Researcher: A phenylalanine on a strand marks this site on the target, a PepSY domain-containing protein from Bradyrhizobium.

The target sequence is: MSEDQIKLSGKIVHVFAHRFVVQTAKGAVLADLTPHGADLVKLRIGADVELEGEQKPSELRVTRFTCGRESVTIQHKRKPDHGHHESADLATAIEAARAAGFEPVGTPRRKPKHFEIEGQRNGETYELHVELGGRIRKAKLVGSGHEAA

The starting minibinder, 73 residues long, is: SFFNFEGLSEGEADEMYEMIKTGLNRMFMANLRMIDRMHARGMISRAERERMLARLIREHFRRLRALYRAFFD

Modelled complex:
Amino acid sequence: MSEDQIKLSGKIVHVFAHRFVVQTAKGAVLADLTPHGADLVKLRIGADVELEGEQKPSELRVTRFTCGRESVTIQHKRKPDHGHHESADLATAIEAARAAGFEPVGTPRRKPKHFEIEGQRNGETYELHVELGGRIRKAKLVGSGHEAA
Amino acid sequence: SFFNFEGLSEGEADEMYEMIKTGLNRMFMANLRMIDRMHARGMISRAERERMLARLIREHFRRLRALYRAFFD
């Protein structure tokens, strides 16, 4: 829906981690500083604040936090476009593991942003984290035993 | 797994994460507003309201953590 910058003001009535609820004239609003923003400001229940941020469907992602005379700008990272990788490809991930000298064993597990593949190399078992584009991000030794399957 | 992640791009996975998080946030705020309304109507005491809100916040945090782990851990 709309992600335009908006401004609102109100009183902080609940705080949990980097999120908080602000009671405004139009009702309660859920706001999120993100972990980064939470390192820059202290949230106090009862504080009167002015917020600027991006209106998300269910929360305000805060880009400016003002309390009293202090105002803090919080810059959030943009997410990458998905033009680099259009789909996951297990065959590419398996090929990458083999090219790196690992023999895949067992059933690979798909996570939303990587594959987890067990691979054997020199009698040792590794857990590989392979990005959806096929690059091995991590190879962690998990065992010293091996079986041919 | 309950969700089938095969064939999803990174962008599609991000969209799914955000969609689920939106649902959780909406449920949380609806319940929070209901509790406040119940208190304003005299149906629950201040102490009951505080206990119900504390439980609601704790459960919401647990659900957000579980969602994050399902997608990123």
């Amino acid at each position: 829906m709309s992600e335009d910058q908006i401004k609102l003001s109100g009183k902080i009535v609940h705080v949990f981690a980097h999120r908080f609820v602000v009671q405004t004239a139009k009702g309660a609003v859920l706001a999120d500083l993100t972990p980064h923003g939470a390192d820059l400001v202290k949230l106090r229940i009862g504080a009167d604040v002015e917020l600027e941020g991006e209106q998300k469907p269910s929360e305000l992602r805060v880009t400016r936090f003002t309390c009293g005379r202090e105002s803090v700008t919080i810059q959030h990272k943009r997410k990458p476009d998905h033009g680099h990788h259009e789909s996951a490809d297990l065959a590419t991930a398996i090929e990458a593991a083999r090219a790196a000298g690992f023999e895949p064993v067992g059933t690979p597990r798909r996570k939303p942003k990587h594959f987890e593949i067990e691979g054997q190399r020199n009698g040792e078992t590794y857990e590989l984290h392979v990005e959806l584009g096929g690059r091995i991000r991590k190879a962690k030794l998990v065992g010293s035993g091996h079986e041919a399957a | 797994s309950f969700f089938n992640f095969e064939g999803l791009s990174e962008g599609e996975a991000d969209e799914m994460y955000e969609m689920i998080k939106t649902g959780l946030n909406r449920m949380f705020m609806a319940n929070l507003r209901m509790i406040d309304r119940m208190h304003a109507r005299g149906m629950i005491s201040r102490a009951e309201r505080e206990r119900m809100l504390a439980r609601l916040i704790r459960e919401h945090f647990r659900r957000l953590r579980a969602l994050y782990r399902a997608f990123f851990d």

Modeller: Every structure and binding outcome here is computed, with nothing measured. Residues are the binder's unless I call them the target's, and each mutant is compared with the parent, the best design so far.

Researcher: Loop residue F5 touches target R110 and P112. In helix 1, N25 meets target L30 and hydrogen-bonds to target S58 and E59. Is F5Q+N25T predicted to favour binding or disfavour it?

Modeller: To disfavour it. Q5 has no lasting contact, T25 merely rests against target S58, and the binder shifts, losing two salt bridges. Either edit could be responsible.

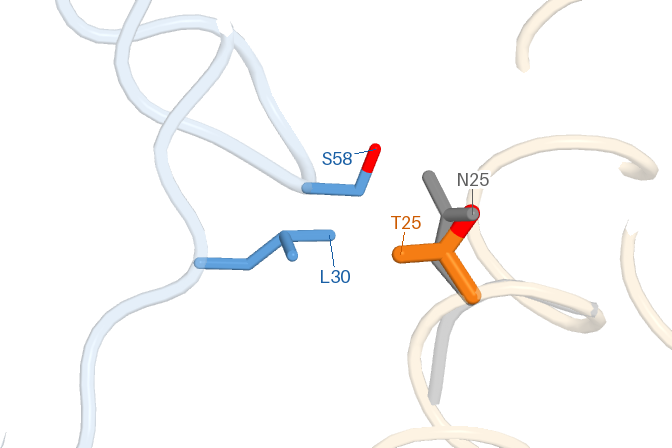
N25T beside target L30 and S58, with the old side chain gray, the new orange and target residues blue. These views use one predicted model apiece and draw its polar contacts as dashes; the text goes by what most predictions agree on, which may be fewer bonds.

Researcher: I57, in helix 2, lies against target H14 and F16. Would I57V be expected to bind weaker or stronger?

Modeller: Stronger, most likely, and it becomes the parent. V57 keeps target F16, which F61 now touches too. A smaller hydrophobic side chain may let its neighbours settle closer.

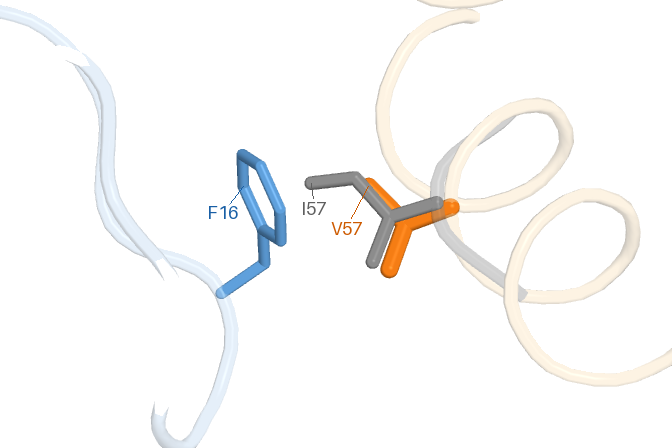
I57V beside target F16.

Researcher: F61, in helix 2, covers target F16, A17 and R19. What happens to predicted affinity with F61H?

Modeller: It holds steady, and the parent stays. H61 still meets target F16 and A17, so another flat ring seems adequate.

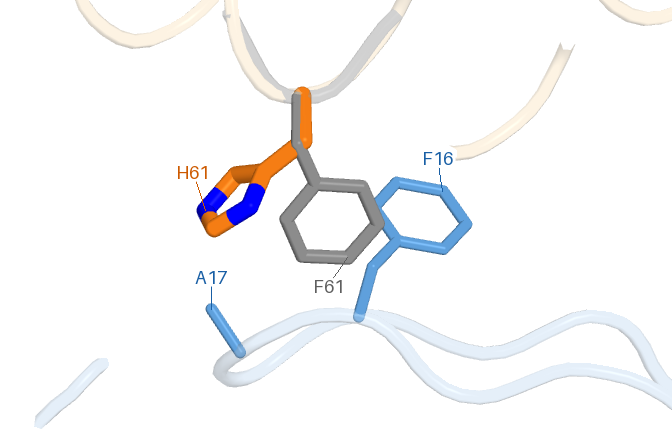
F61H beside target F16 and A17.

Researcher: R33 in helix 1 and Y68 in helix 2 lack stable target contacts. Does R33Y+Y68H favour modelled binding?

Modeller: It does, and both edits carry forward. Neither new residue holds onto the target, though M29 regains target A28. The contacts leave the gain unexplained.

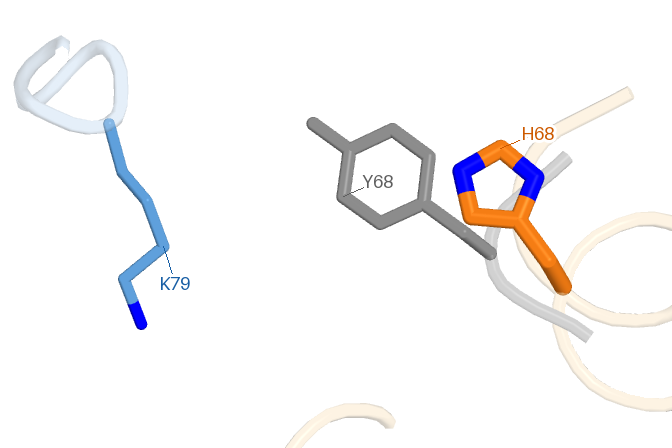
Y68H beside target K79.

Researcher: F61 now touches target F16 and R19. Would F61M be predicted to bind weaker or stronger?

Modeller: Weaker, most likely. M61 only grazes target F16, A17 and R19. Since histidine is tolerated, ring shape may matter more than hydrophobicity.

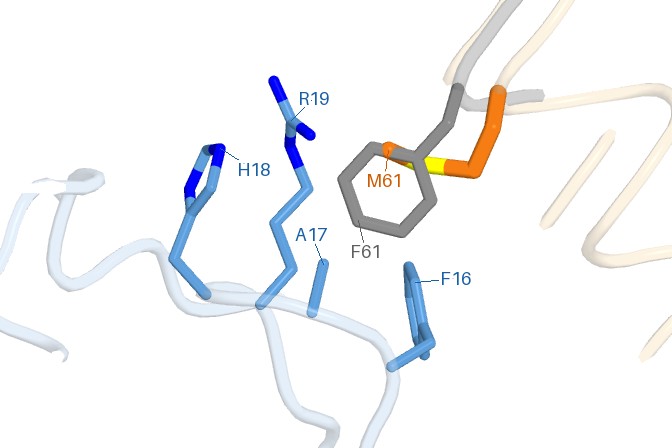
F61M beside target F16, A17, H18 and R19.

Researcher: F5 rests on target K111 and P112, while L64 in helix 2 brushes target R19. What does F5L+L64M do to affinity?

Modeller: Predicted affinity falls sharply. L5 keeps only target P112, M64 still brushes target R19, and the backbone hydrogen bond between L8 and target R110 disappears. The loop may loosen, but the edits' effects cannot be separated.

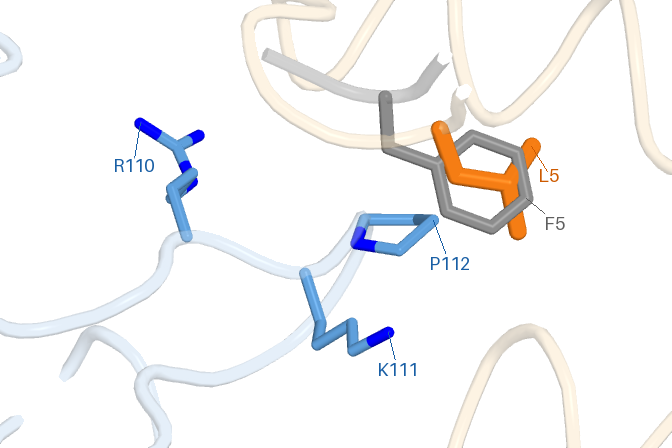
F5L beside target R110, K111 and P112.

Researcher: L53, in helix 2, touches target H14. Does L53N favour binding or disfavour it?

Modeller: It favours predicted binding and joins the parent. N53 keeps that contact, while R26 gains a hydrogen bond to the backbone of target P57, and F28 and M29 extend their packing. An amide may suit the polar histidine better.

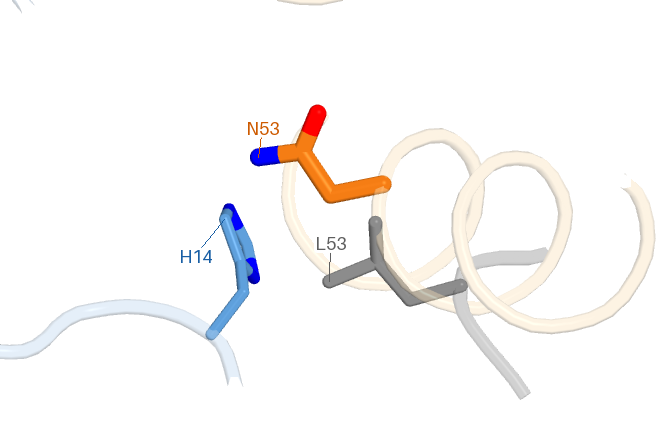
L53N beside target H14.

Researcher: N25 meets target L30 and hydrogen-bonds to target S58, and N53 touches target H14. Would N25I+N53Y bind weaker or stronger?

Modeller: Far weaker, by prediction, with no reliable placement of the binder. Isoleucine's inability to make that bond or tyrosine's bulk could explain it.

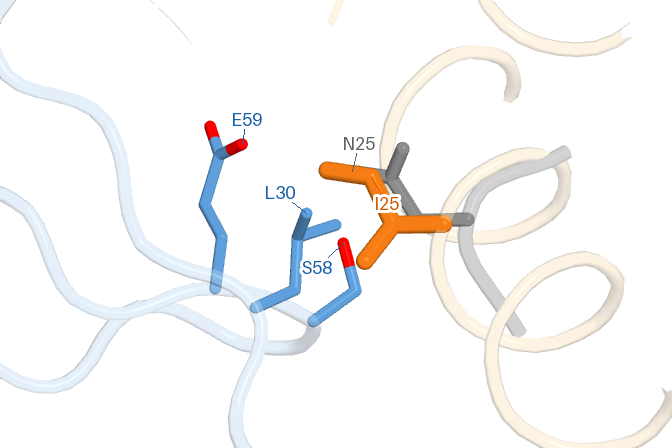
N25I laid onto the parent's pose, beside target L30, S58 and E59.

Researcher: G11, in helix 1, grazes target H82. What happens to affinity with G11Y?

Modeller: Computed affinity holds steady, so the parent stays. Y11 finds no lasting partner, suggesting its ring adds little to the interface.

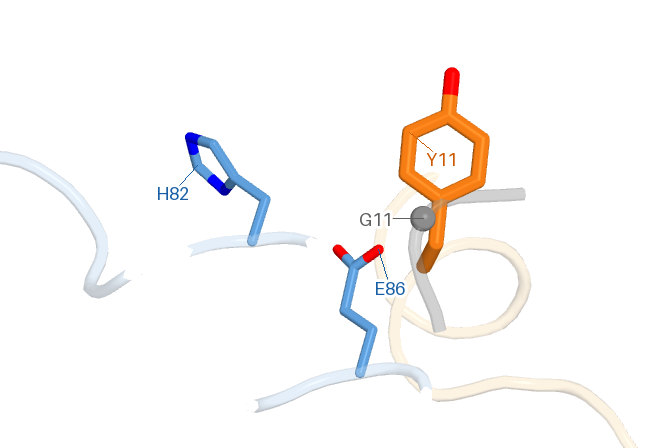
G11Y beside target H82 and E86.

Researcher: Loop residue L8 has a backbone hydrogen bond with target R110, and E10 in helix 1 touches target H82 and L132. Does L8M+E10D favour or disfavour predicted binding?

Modeller: Neither, it seems, and the edits are dropped. M8 preserves the bond, and D10 gains a salt bridge to target K113 without evident net benefit.

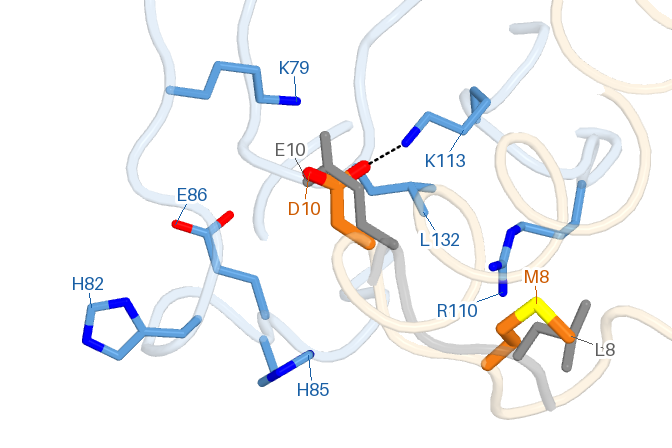
L8M+E10D beside target H82, R110, K113 and L132.

Researcher: E10 has those same partners, and F71 in helix 2 lies against target P112. Would E10Y+F71H be expected to bind weaker or stronger?

Modeller: Probably neither, so the parent stands. Y10 moves to target R110 and P112. H71 retains target P112, perhaps because either ring can lie against proline.

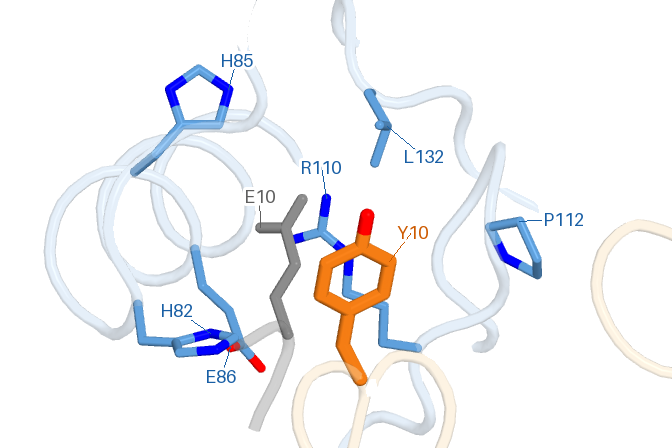
E10Y beside target H82, R110, P112 and L132.

Researcher: E12, in helix 1, just reaches target E86. What happens to affinity with E12F?

Modeller: Modelled affinity falls. F12 has no stable contact, and the binder shifts, with F5, S9 and E10 losing contacts. The bulky hydrophobic ring may disturb the start of the helix.

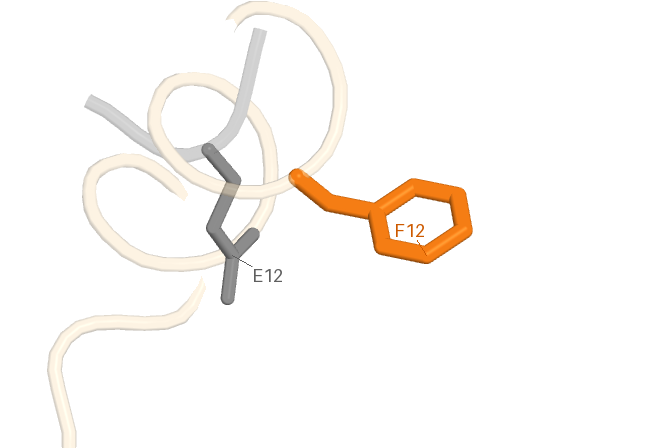
E12F, with no target residue close enough to draw.

Researcher: Does E12Q, at that same glancing contact, favour or disfavour predicted binding?

Modeller: Neither, apparently, and E12 stays. Q12 also lacks a steady partner, so lost charge alone is unlikely to explain the phenylalanine result.

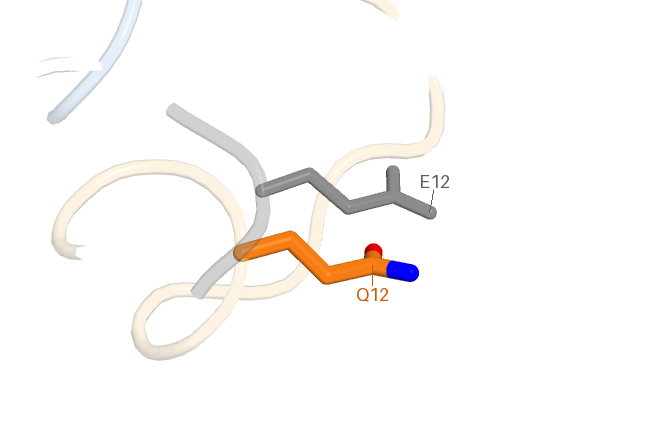
E12Q, with no target residue close enough to draw.

Researcher: With E10 against target H82 and L132, and F71 against target P112, would E10Y+F71D bind weaker or stronger?

Modeller: Weaker is the prediction. Y10 touches target H82 and R110, while D71 loses target P112. Comparison with E10Y+F71H points to the aspartate, probably too small and charged to cover proline.

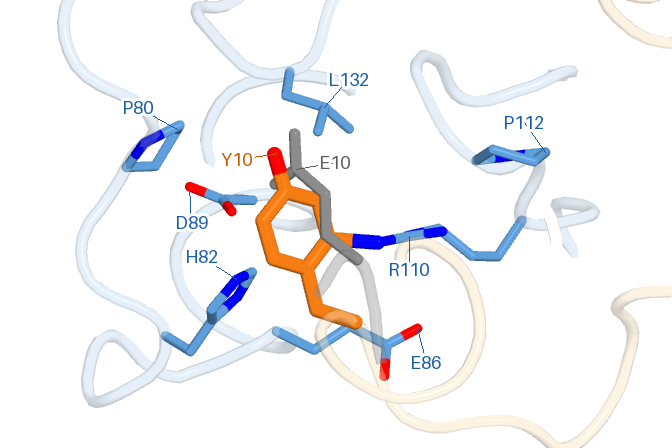
E10Y beside target H82, R110, P112 and L132.

Researcher: N25 sits against target L30, hydrogen-bonded to target S58. What does N25E alone do to affinity?

Modeller: Predicted affinity falls steeply, and no dependable pose emerges. A longer, negative side chain may fit poorly and repel nearby target E59.

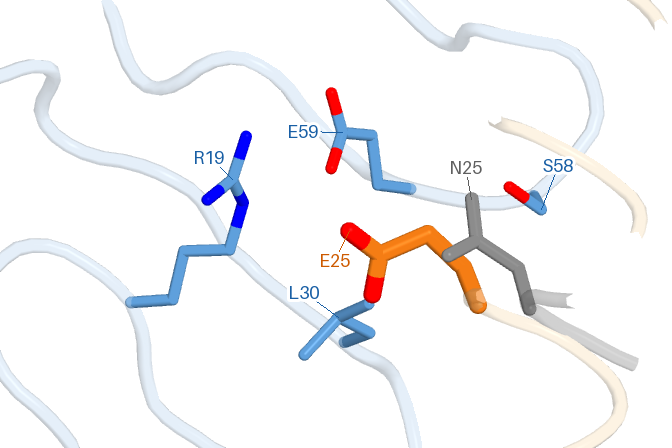
N25E beside target R19, L30, S58 and E59.

Researcher: L32, in helix 1, spans target H14 and V21. Does L32V favour binding or disfavour it?

Modeller: It strongly disfavours computed binding. V32 keeps target H14 but appears too short to reach target V21, and contacts elsewhere disappear too.

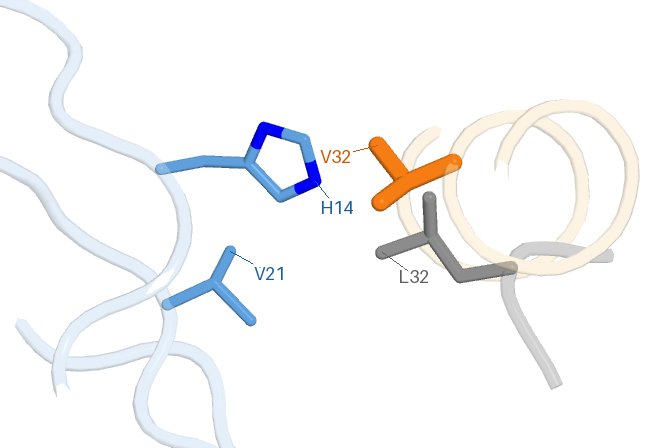
L32V beside target H14 and V21.

Researcher: V57 now contacts target H14 and F16. Would V57T be predicted to bind weaker or stronger?

Modeller: Much weaker, most likely. T57 retains only target F16. Threonine is about valine's size, so the likely cost is a hydroxyl in a hydrophobic contact.

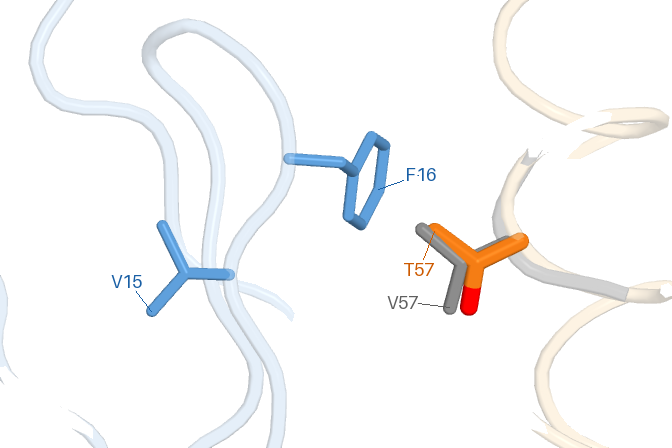
V57T beside target V15 and F16.

Researcher: R26, in helix 1, hydrogen-bonds to the backbone of target P57. What happens to affinity with R26K?

Modeller: Predicted affinity holds steady, and R26 stays. K26 only skims target P57 and S58, while E10 gains a salt bridge to target K113. The lost bond may be dispensable or compensated.

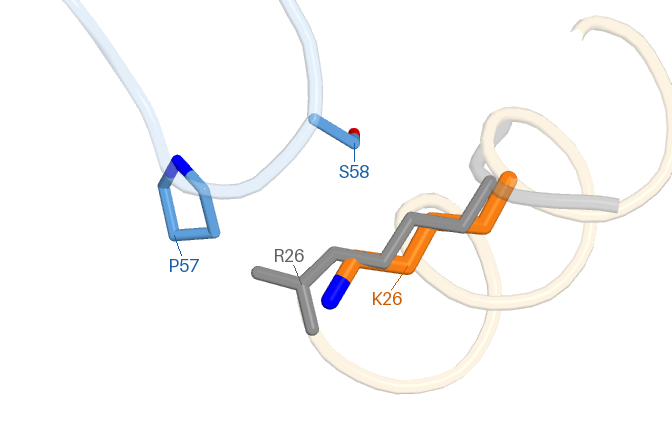
R26K beside target P57 and S58.

Researcher: Which design is best overall?

Modeller: The one carrying R33Y+L53N+I57V+Y68H, predicted to bind far better than the starting design, with a confidently modelled interface: SFFNFEGLSEGEADEMYEMIKTGLNRMFMANLYMIDRMHARGMISRAERERMNARLVREHFRRLRALHRAFFD

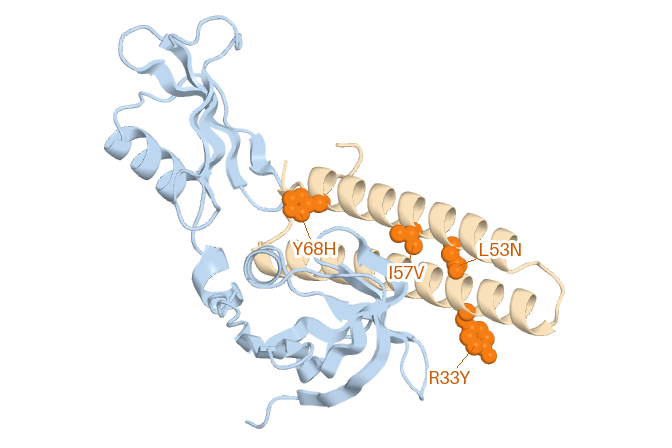
The final complex, target pale blue and binder pale orange, with side chains that differ from the start as orange spheres.

Researcher: What does this target want from a binder?

Modeller: The predictions favour hydrophobic cover over the strands bearing target H14, F16, V21 and L30, supplied by binder F28, M29, L32, V57 and F61. They prefer leucine's reach at 32, a small nonpolar side chain at 57, a ring at 61 and asparagine over leucine at 53.

They also favour keeping N25's short, neutral amide against target S58, and rings at 71 and possibly 5 against target P112. Salt bridges from D14 to target K113 and from K21 to target E59 are present, though never directly edited.

Positions 8, 10, 11 and 26 accept the substitutions tried without clear gain. The predictions argue against replacing N25, shortening L32, or placing threonine at 57, methionine at 61, aspartate at 71 or phenylalanine at 12.